# Nanobody variants against a cupredoxin domain-containing protein

The target was a cupredoxin domain-containing protein from a Thermoleophilaceae bacterium.

Target sequence: MPAKRTLATTLALLVLAASGCGGDDEESGAGSAATGSQSAGGGSAEAKGAVGIKDFKFAPEAVKVKAGGTVTFANADGAKHNAQTDTDADGAFDTGDLQKGDSKAVSFDEPGTYAYYCVYHRFMTGTVEVSE

Starting nanobody, numbered sequentially along the chain: QVQLQESGGGLVQAGGSLRLSCAASGSRVSEYDIGWYRQAPGKLRELVAAIVSDGITVYADSVKGRFTISRDNAKNTVYLQMNSLKAEDTAVYYCNANEAGLPNSPEYWGQGTQVTVSS

A model of the two together, with the target as the first chain:
């Protein structure tokens, strides 16, 4: 599964093709032929989730993944944060400290709802909803 | 050890406004993250708004645009201005403080003030 399709293409081309109409047709004489590989949009929300930490909030507040999936927590705030469950919760997790620019992926094997918070800012809360 | 006392609750018509006060003593509010929470009967307590010790404010989506949290260091008090009140805002409102920058710092709570919004 080539999940690493982000090729650094620095190709700037001059195209003399006649301009097409706007809208959703991608006429461009440069056929960015998106035919063939159209990933149905469900995959990233089901197999992998992402939670951004910014302005003292987890976004999205509730993230959904399927069992066996991962959620990546990424801190964009200057303040230090983490994301953790209560230490005695079933399926407990703790990202550890995240400085600005840090990220941590957490795996979730069992279905359930995992409520979490930042240990430094108890008002910061969120959930990971894991489905079968 | 900080002590917190809420005031300003009461009965108000839908669409009206109230300002809640959280007066602190024993410590300076600027050393704490201060939150307003609310709890309706039979419901879980939920965050309404918070002000971080460095002044950044945070709001629950359900109140954003209607409520404003602010801090007056000279009066050692945090306020919650509540505008455009709705029946679903009816709850006991609690002020909460956590010492800034410390993991698992002790939480301090006020006694609560009742807000009732009539339609």
């Amino acid at each position: 599964m080539p999940a690493k399709r982000t090729l650094a293409t620095t190709l700037a081309l001059l195209v003399l093709a006649a301009s097409g109409c706007g809208g959703d047709d991608e006429e461009s004489g440069a056929g960015s032929a998106a035919t063939g590989s159209q990933s149905a949009g469900g995959g990233s929300a089901e197999a992998k989730g992402a939670v951004g930490i910014k302005d003292f909030k987890f976004a999205p507040e509730a993230v959904k993944v399927k069992a066996g999936g991962t959620v990546t927590f990424a801190n964009a705030d200057g303040a230090k944060h983490n994301a953790q469950t209560d230490t005695d919760a079933d399926g407990a997790f703790d990202t550890g400290d995240l400085q600005k620019g840090d990220s941590k992926a957490v795996s979730f094997d069992e279905p359930g709802t995992y409520a979490y918070y930042c240990v430094y800012h108890r008002f910061m809360t969120g959930t990971v909803e894991v489905s079968e | 050890q900080v002590q917190l006392q809420e005031s300003g609750g009461g009965l108000v018509q839908a669409g009206g406004s109230l300002r809640l006060s959280c007066a602190a003593s024993g410590s300076r509010v600027s050393e704490y993250d201060i939150g307003w929470y609310r709890q309706a009967p039979g419901k879980l307590r939920e965050l309404v708004a918070a002000i971080v010790s460095d002044g950044i404010t945070v709001y629950a989506d359900s109140v954003k645009g209607r409520f404003t949290i602010s801090r007056d260091n000279a009066k050692n008090t945090v306020y919650l201005q509540m505008n455009s009140l709705k029946a679903e805002d009816t709850a006991v409102y609690y002020c909460n403080a956590n010492e800034a920058g410390l993991p698992n710092s002790p939480e301090y709570w006020g006694q609560g003030t009742q807000v009732t919004v009539s339609s």

All structures and outcomes here were computed from models of the interface, and none was measured.

1. E107I, in CDR3 of the nanobody, scored level with the starting design. Glu107 had only grazed the target's Arg122, whereas isoleucine packed against it. A branched hydrocarbon can lie along the aliphatic stem of an arginine, but the added contact brought no net benefit here. The starting design remained the current lead.

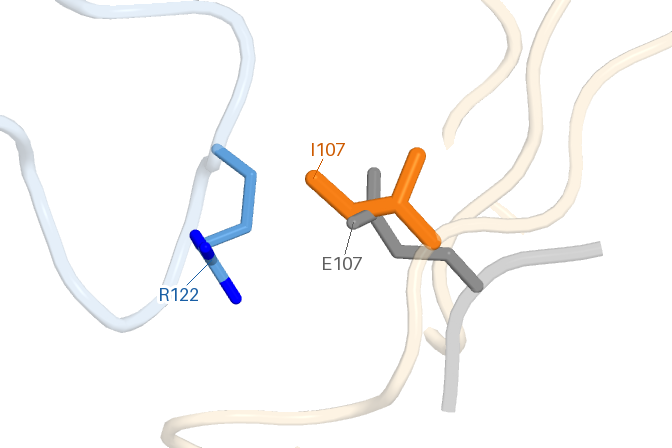
E107I beside target Arg122, with the old side chain in gray, the new one in orange and the target in blue. Throughout, dashed lines are the polar contacts of just the one model drawn; the text goes by what most predictions agree on, which may be fewer bonds.

2. V52T and I56N in CDR2, together with E99D and A100P in CDR3, outperformed the starting design in silico. Thr52 kept valine's packing on target Phe56 and Phe123, and Asn56 still lay against Phe56. Position 99 made no lasting contact either way, while Pro100 newly brushed target Tyr120 and His121. The pose shifted, and the binder gained a hydrogen bond from Asn104 to Tyr117, a backbone hydrogen bond from Ser105 to Arg122, and packing of Glu107 on Arg122. Proline may have steadied CDR3, although this variant could not apportion the credit. It became the current lead, with all four edits carried forward.

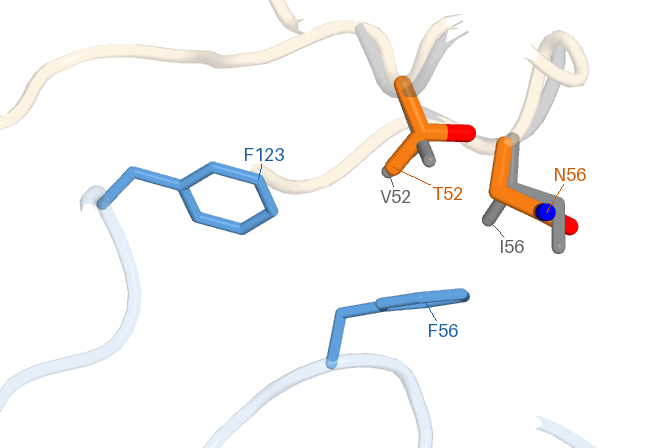
V52T and I56N near target Phe56 and Phe123, with the old binder laid onto the new pose.

3. With V29I in CDR1 and N56T in CDR2, the variant was inferior by the score. Neither valine nor isoleucine at position 29 engaged the target, and Thr56 packed on target Phe56 as asparagine had. The contacts did not explain the decline, and both edits were dropped.

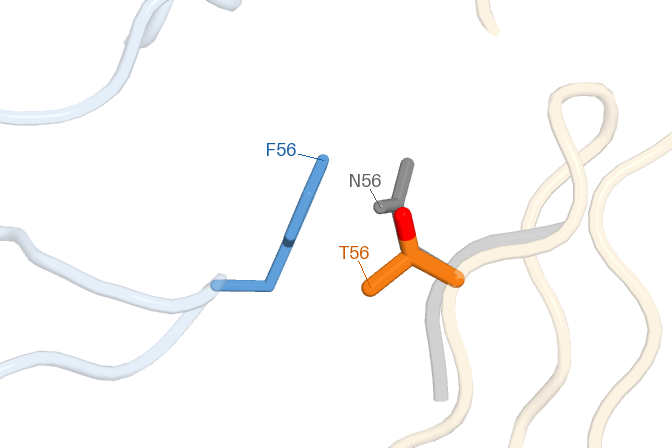
N56T beside target Phe56.

4. The CDR3 pair N98G and P103R was expected to give a much weaker binder. Glycine gave up the packing of Asn98 on target Arg122. Arg103 kept proline's contacts with target Val119 and Tyr120, adding a hydrogen bond to Tyr120 and salt bridges to Asp94 and Asp97. However, the backbone-to-backbone hydrogen bond between binder Asn104 and target Val119 disappeared. Introducing a glycine while removing a proline may have loosened the loop more than the new charge pairs could repay. The current lead stood.

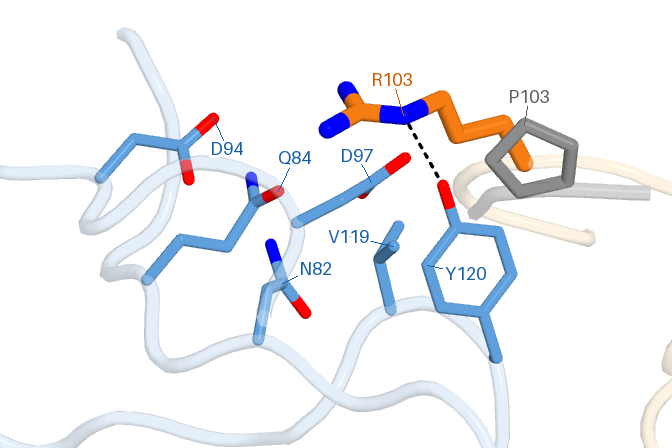
P103R among target Asp94, Asp97, Val119 and Tyr120.

5. V58I, alone in CDR2, underperformed the current lead in silico. Val58 packed on target Lys57 and Phe123, and isoleucine retained both while also reaching Phe56. Touching more of the target was therefore no advantage. The extra carbon possibly crowded a space that valine already filled, and valine was kept.

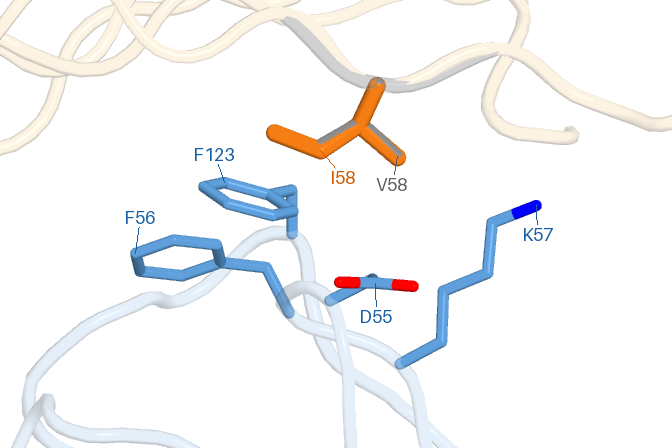
V58I among target Asp55, Phe56, Lys57 and Phe123, with the old binder laid onto the new pose.

6. Combining I34V, N56I, D99E and N104G gave a variant far inferior by the score. Positions 34 in CDR1 and 99 in CDR3 stayed clear of the target, and Ile56 still packed on target Phe56. The visible loss was in CDR3, where Asn104 had hydrogen-bonded to target Tyr117 and engaged Val119 through both packing and a backbone hydrogen bond. Glycine left only a faint contact with Val119. Lacking an amide side chain and freer to move, it plausibly released this anchor, though the other edits could have contributed. None was retained.

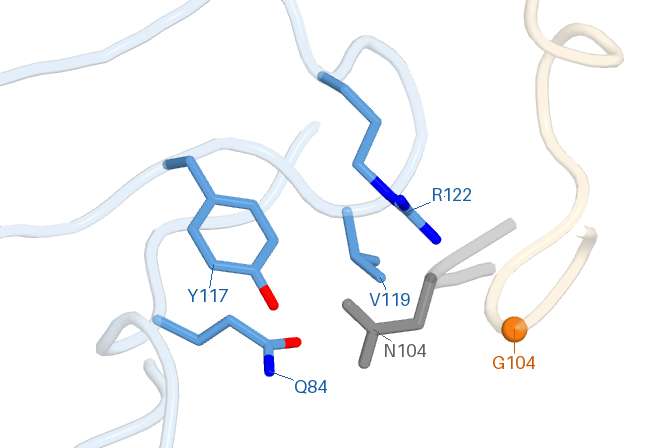
N104G near target Tyr117, Val119 and Arg122.

7. A50G, N56T and V58L in CDR2, with S105G in CDR3, underperformed by a wide margin in silico. Without the methyl group of Ala50, the binder's contact with target Phe123 at that position became marginal. Leu58 kept Phe123 but lost valine's packing on Lys57. Thr56 still met target Phe56, and Gly105 preserved the backbone hydrogen bond to Arg122, which needs no side chain. Poorer packing around Phe123 and Lys57 was a likely cost, and the current lead was unchanged.

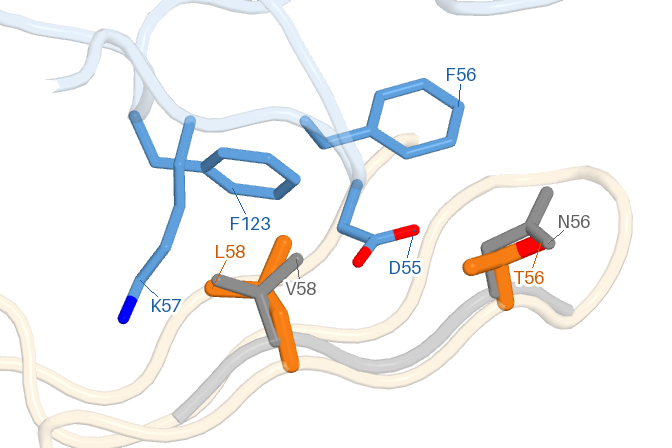
V58L and N56T near target Asp55, Phe56, Lys57 and Phe123.

8. A much weaker binder was predicted when S53T and N56T in CDR2 were joined with D99E and L102I in CDR3. Locally, little changed: positions 53 and 99 had no stable contact, position 56 stayed on target Phe56, and position 102 still skimmed Val119. Yet the pose moved. Binder Gly101 gained a backbone hydrogen bond with Val119, while Asp33 came off target Phe123, Val58 off Lys57 and Pro103 off Tyr120. These conservative edits apparently traded packing in all three CDRs for one hydrogen bond, and they were discarded.

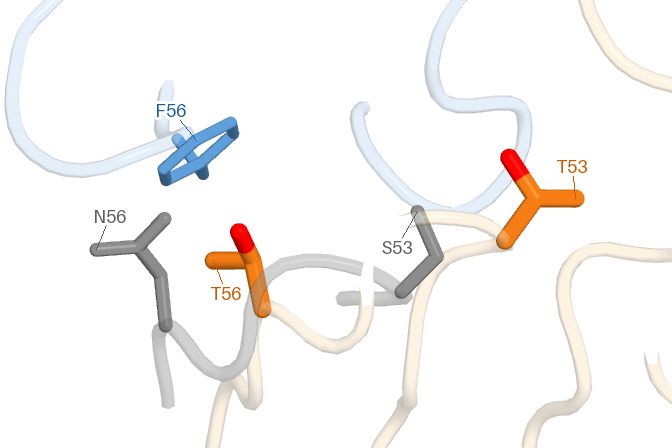
N56T and S53T, with target Phe56.

9. P100H in CDR3 proved inferior to the current lead by the score. Pro100 had lightly touched target Tyr120 and His121, and histidine brushed only Tyr120. The larger change came four residues along, where binder Asn104 lost its hydrogen bond to Tyr117 and both its backbone bond and its packing with Val119. This suggested that proline, whose ring restricts the backbone, served mainly to shape the loop. Pro100 stayed.

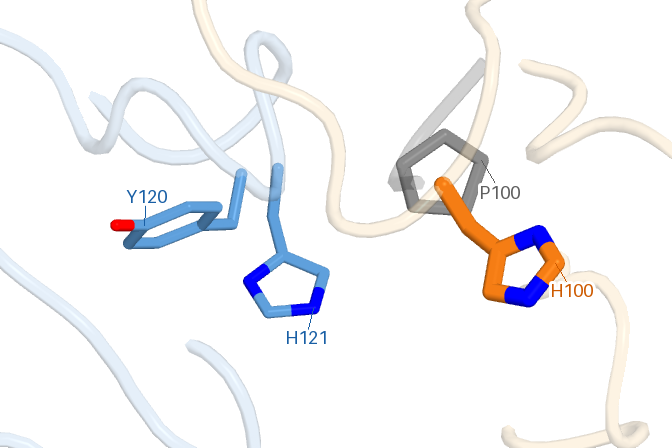
P100H beside target Tyr120 and His121.

10. E107L in CDR3 outperformed the current lead in silico. In that lead, Glu107 both packed on target Arg122 and formed a salt bridge with it, and leucine kept only the packing. As the pose adjusted, binder Asn98 gained a hydrogen bond to the backbone of Arg122, while Pro103 lost its packing on Val119. An exposed salt bridge often yields little because both charges must shed water, so nonpolar packing and the new hydrogen bond may have been worth more. Isoleucine had made no difference in the starting design, so side-chain shape or the surrounding edits probably mattered too. This variant became the current lead.

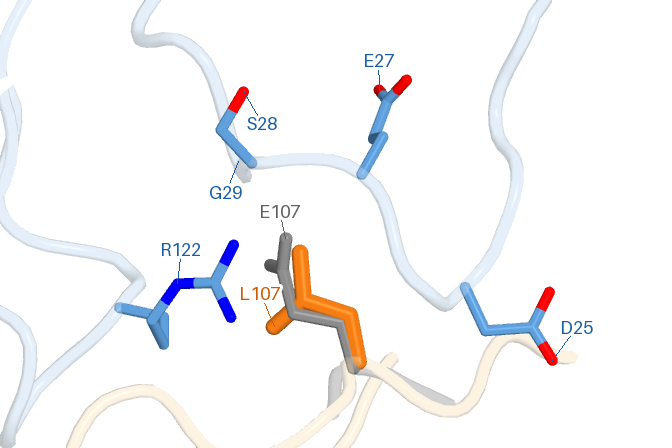
E107L near target Arg122, Asp25 and Glu27, with the old binder laid onto the new pose.

11. N56I, which restored the original CDR2 residue, was expected to weaken binding greatly. Both side chains packed on target Phe56, but the pose shifted with isoleucine. Made alone, the edit showed that this lead strongly favored asparagine, even beside an aromatic ring. The contacts gave no reason, although isoleucine and the threonine tried earlier both branch at the beta carbon, which might suit this part of the loop poorly. Asn56 was retained.

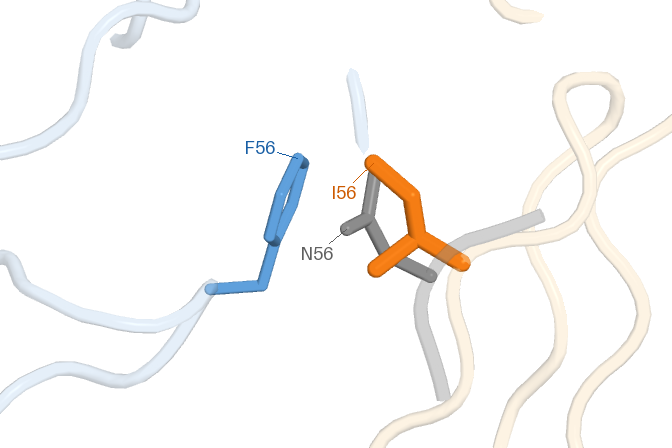
N56I beside target Phe56.

12. V58T in CDR2 and P103I in CDR3 together scored far below the current lead. Thr58 held on to target Phe123 and hydrogen-bonded to the backbone of Asp55, but no longer packed on Lys57. Ile103 added Val119 to proline's contact with Tyr120. In the altered pose, binder Asn104 gained a hydrogen bond to Arg122, and Asn98 lost one to the backbone of Tyr120. Either a hydroxyl in a nonpolar site or the loss of proline's rigidity could have been responsible. Neither edit was carried forward.

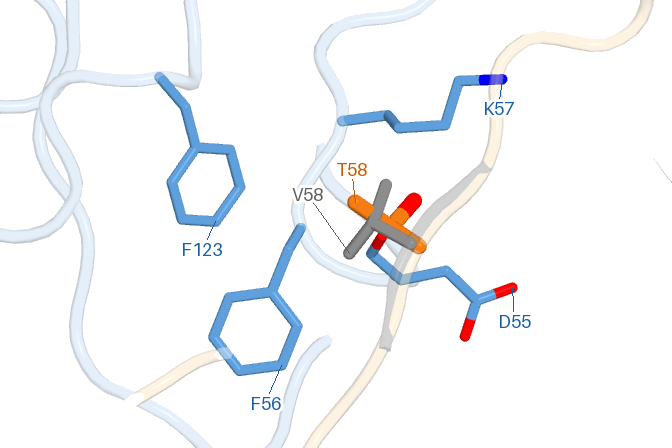
V58T among target Asp55, Phe56, Lys57 and Phe123, with the old binder laid onto the new pose.

13. The variant carrying P100D and P106Y in CDR3 underperformed heavily in silico. Asp100 grazed only target Tyr120, and Tyr106 lost proline's slight contact with Arg122. The pose changed, costing binder Asn98 its hydrogen bonds to the backbones of Tyr120 and Arg122, and Asn104 its bond to Tyr117. As with P100H, replacing proline seemed to unsettle neighbors that did the direct work, though the two edits could not be separated. Both prolines stayed.

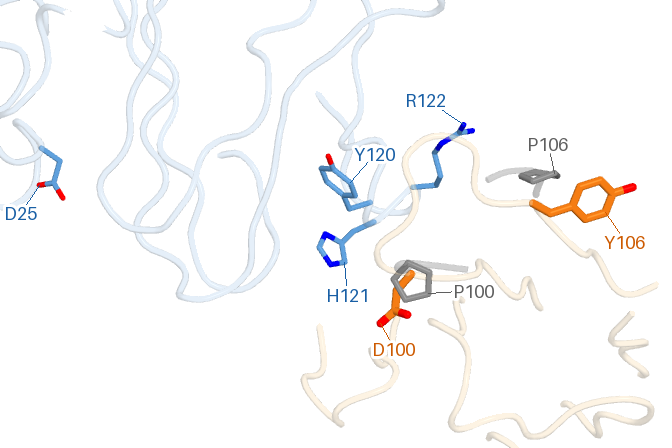
P100D and P106Y near target Tyr120, His121 and Arg122.

14. T52P in CDR2 with L107R in CDR3 was predicted to bind much more weakly. Pro52 kept threonine's packing on target Phe56 and Phe123. Arg107 still packed on target Arg122, but brought two positive charges close together. The pose shifted, and although binder Pro103 regained Val119, Asn56 left target Phe56, Asn98 lost its bond to the Arg122 backbone, and Asn104 lost its bond to Tyr117. Charge repulsion and a distorted CDR2 were both plausible causes, and the current lead was kept.

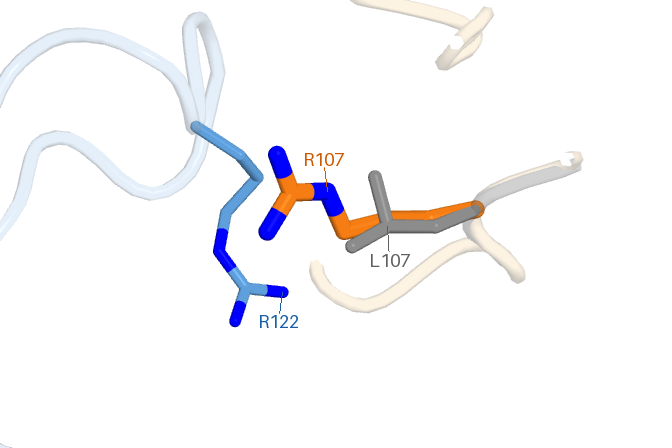
L107R beside target Arg122, with the old binder laid onto the new pose.

15. I34V in CDR1 and Y59N in CDR2 gave a variant superior by the score. Position 34 had no steady contact before or after. Asn59 made the same hydrogen bond to target Lys57 as tyrosine had, through its backbone, so the aromatic ring was not needed for that bond. The pose shifted, but the contacts did not account for the gain or assign it to either edit. Both were carried forward into the new lead.

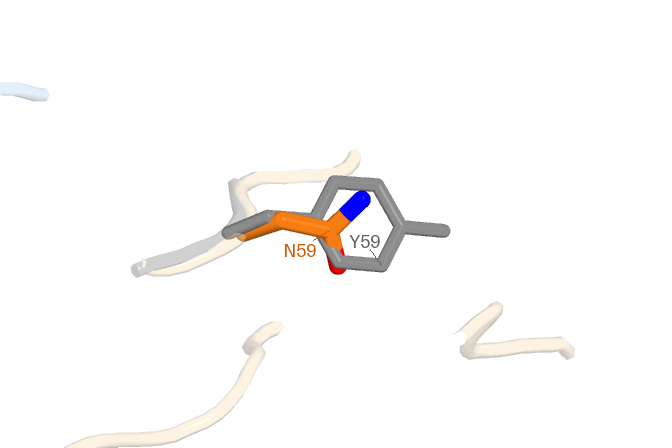
Y59N, with the old binder laid onto the new pose and no target residue close enough to be drawn.

16. R28P in CDR1 neither outperformed nor underperformed the current lead to any clear degree in silico. Neither arginine nor proline made lasting contact with the target, which probably explained why so different a side chain mattered so little. Arg28 was kept.

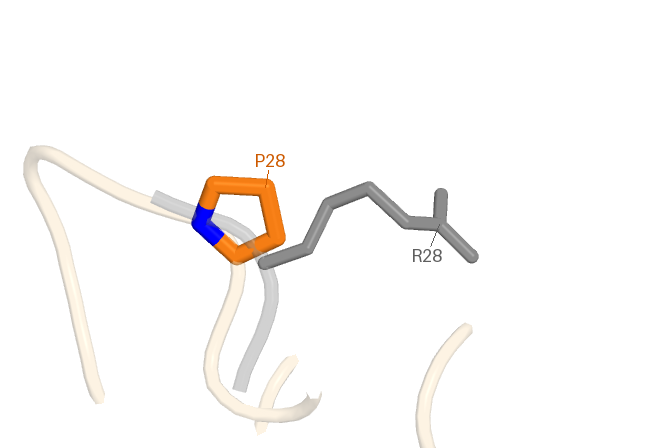
R28P, with no target residue near enough to be drawn.

The best design overall was variant 15, carrying I34V, V52T, I56N, Y59N, E99D, A100P and E107L. It was far superior to the starting design by the score, and its interface was predicted with confidence.

Final sequence: QVQLQESGGGLVQAGGSLRLSCAASGSRVSEYDVGWYRQAPGKLRELVAAITSDGNTVNADSVKGRFTISRDNAKNTVYLQMNSLKAEDTAVYYCNANDPGLPNSPLYWGQGTQVTVSS

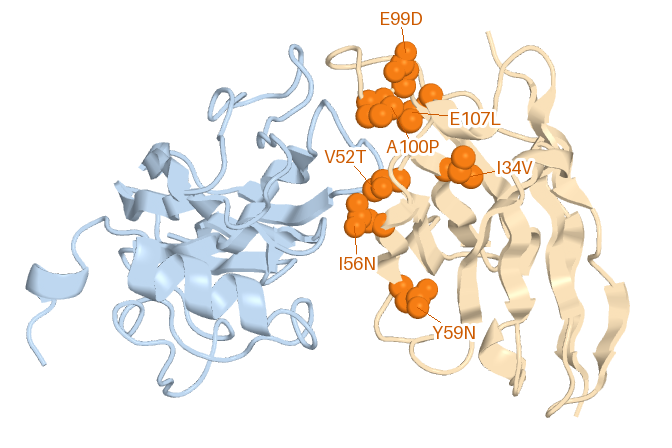
The whole final complex, with the target in pale blue, the binder in pale orange and the side chains that differ from the start as orange spheres.

The predictions favored a binder that gripped two neighboring parts of this target. At target Phe56, Lys57 and Phe123, they favored mostly compact side chains. Binder Asp33, Leu47, Ala50, Thr52 and Val58 surrounded Phe123, while Thr52 and Asn56 lay against Phe56. Lys57 received packing from Val58, a backbone hydrogen bond from Asn59 and a salt bridge from framework Asp61. Single edits supported asparagine over isoleucine at position 56, and valine over isoleucine at 58.

Along target Tyr117 to Arg122, the predictions favored well-placed hydrogen-bonding groups in CDR3. Binder Asn98 bonded to the backbones of Tyr120 and Arg122, Asn104 to Tyr117 and the Val119 backbone, and the Ser105 backbone to Arg122. Pro103 packed on Tyr120, Pro100 appeared to hold the loop in shape, and uncharged Leu107 suited Arg122 better than glutamate did.

The models argued against extra bulk at binder position 58, isoleucine at 56 and replacing Pro100. On evidence from combined edits only, they also disfavored threonine at 56, glycine at 50, 98 or 104, replacing Pro103, and a positive charge facing Arg122. Added contacts, even salt bridges, brought no predicted gain in variants that lost the CDR3 hydrogen bonds to the target's backbone.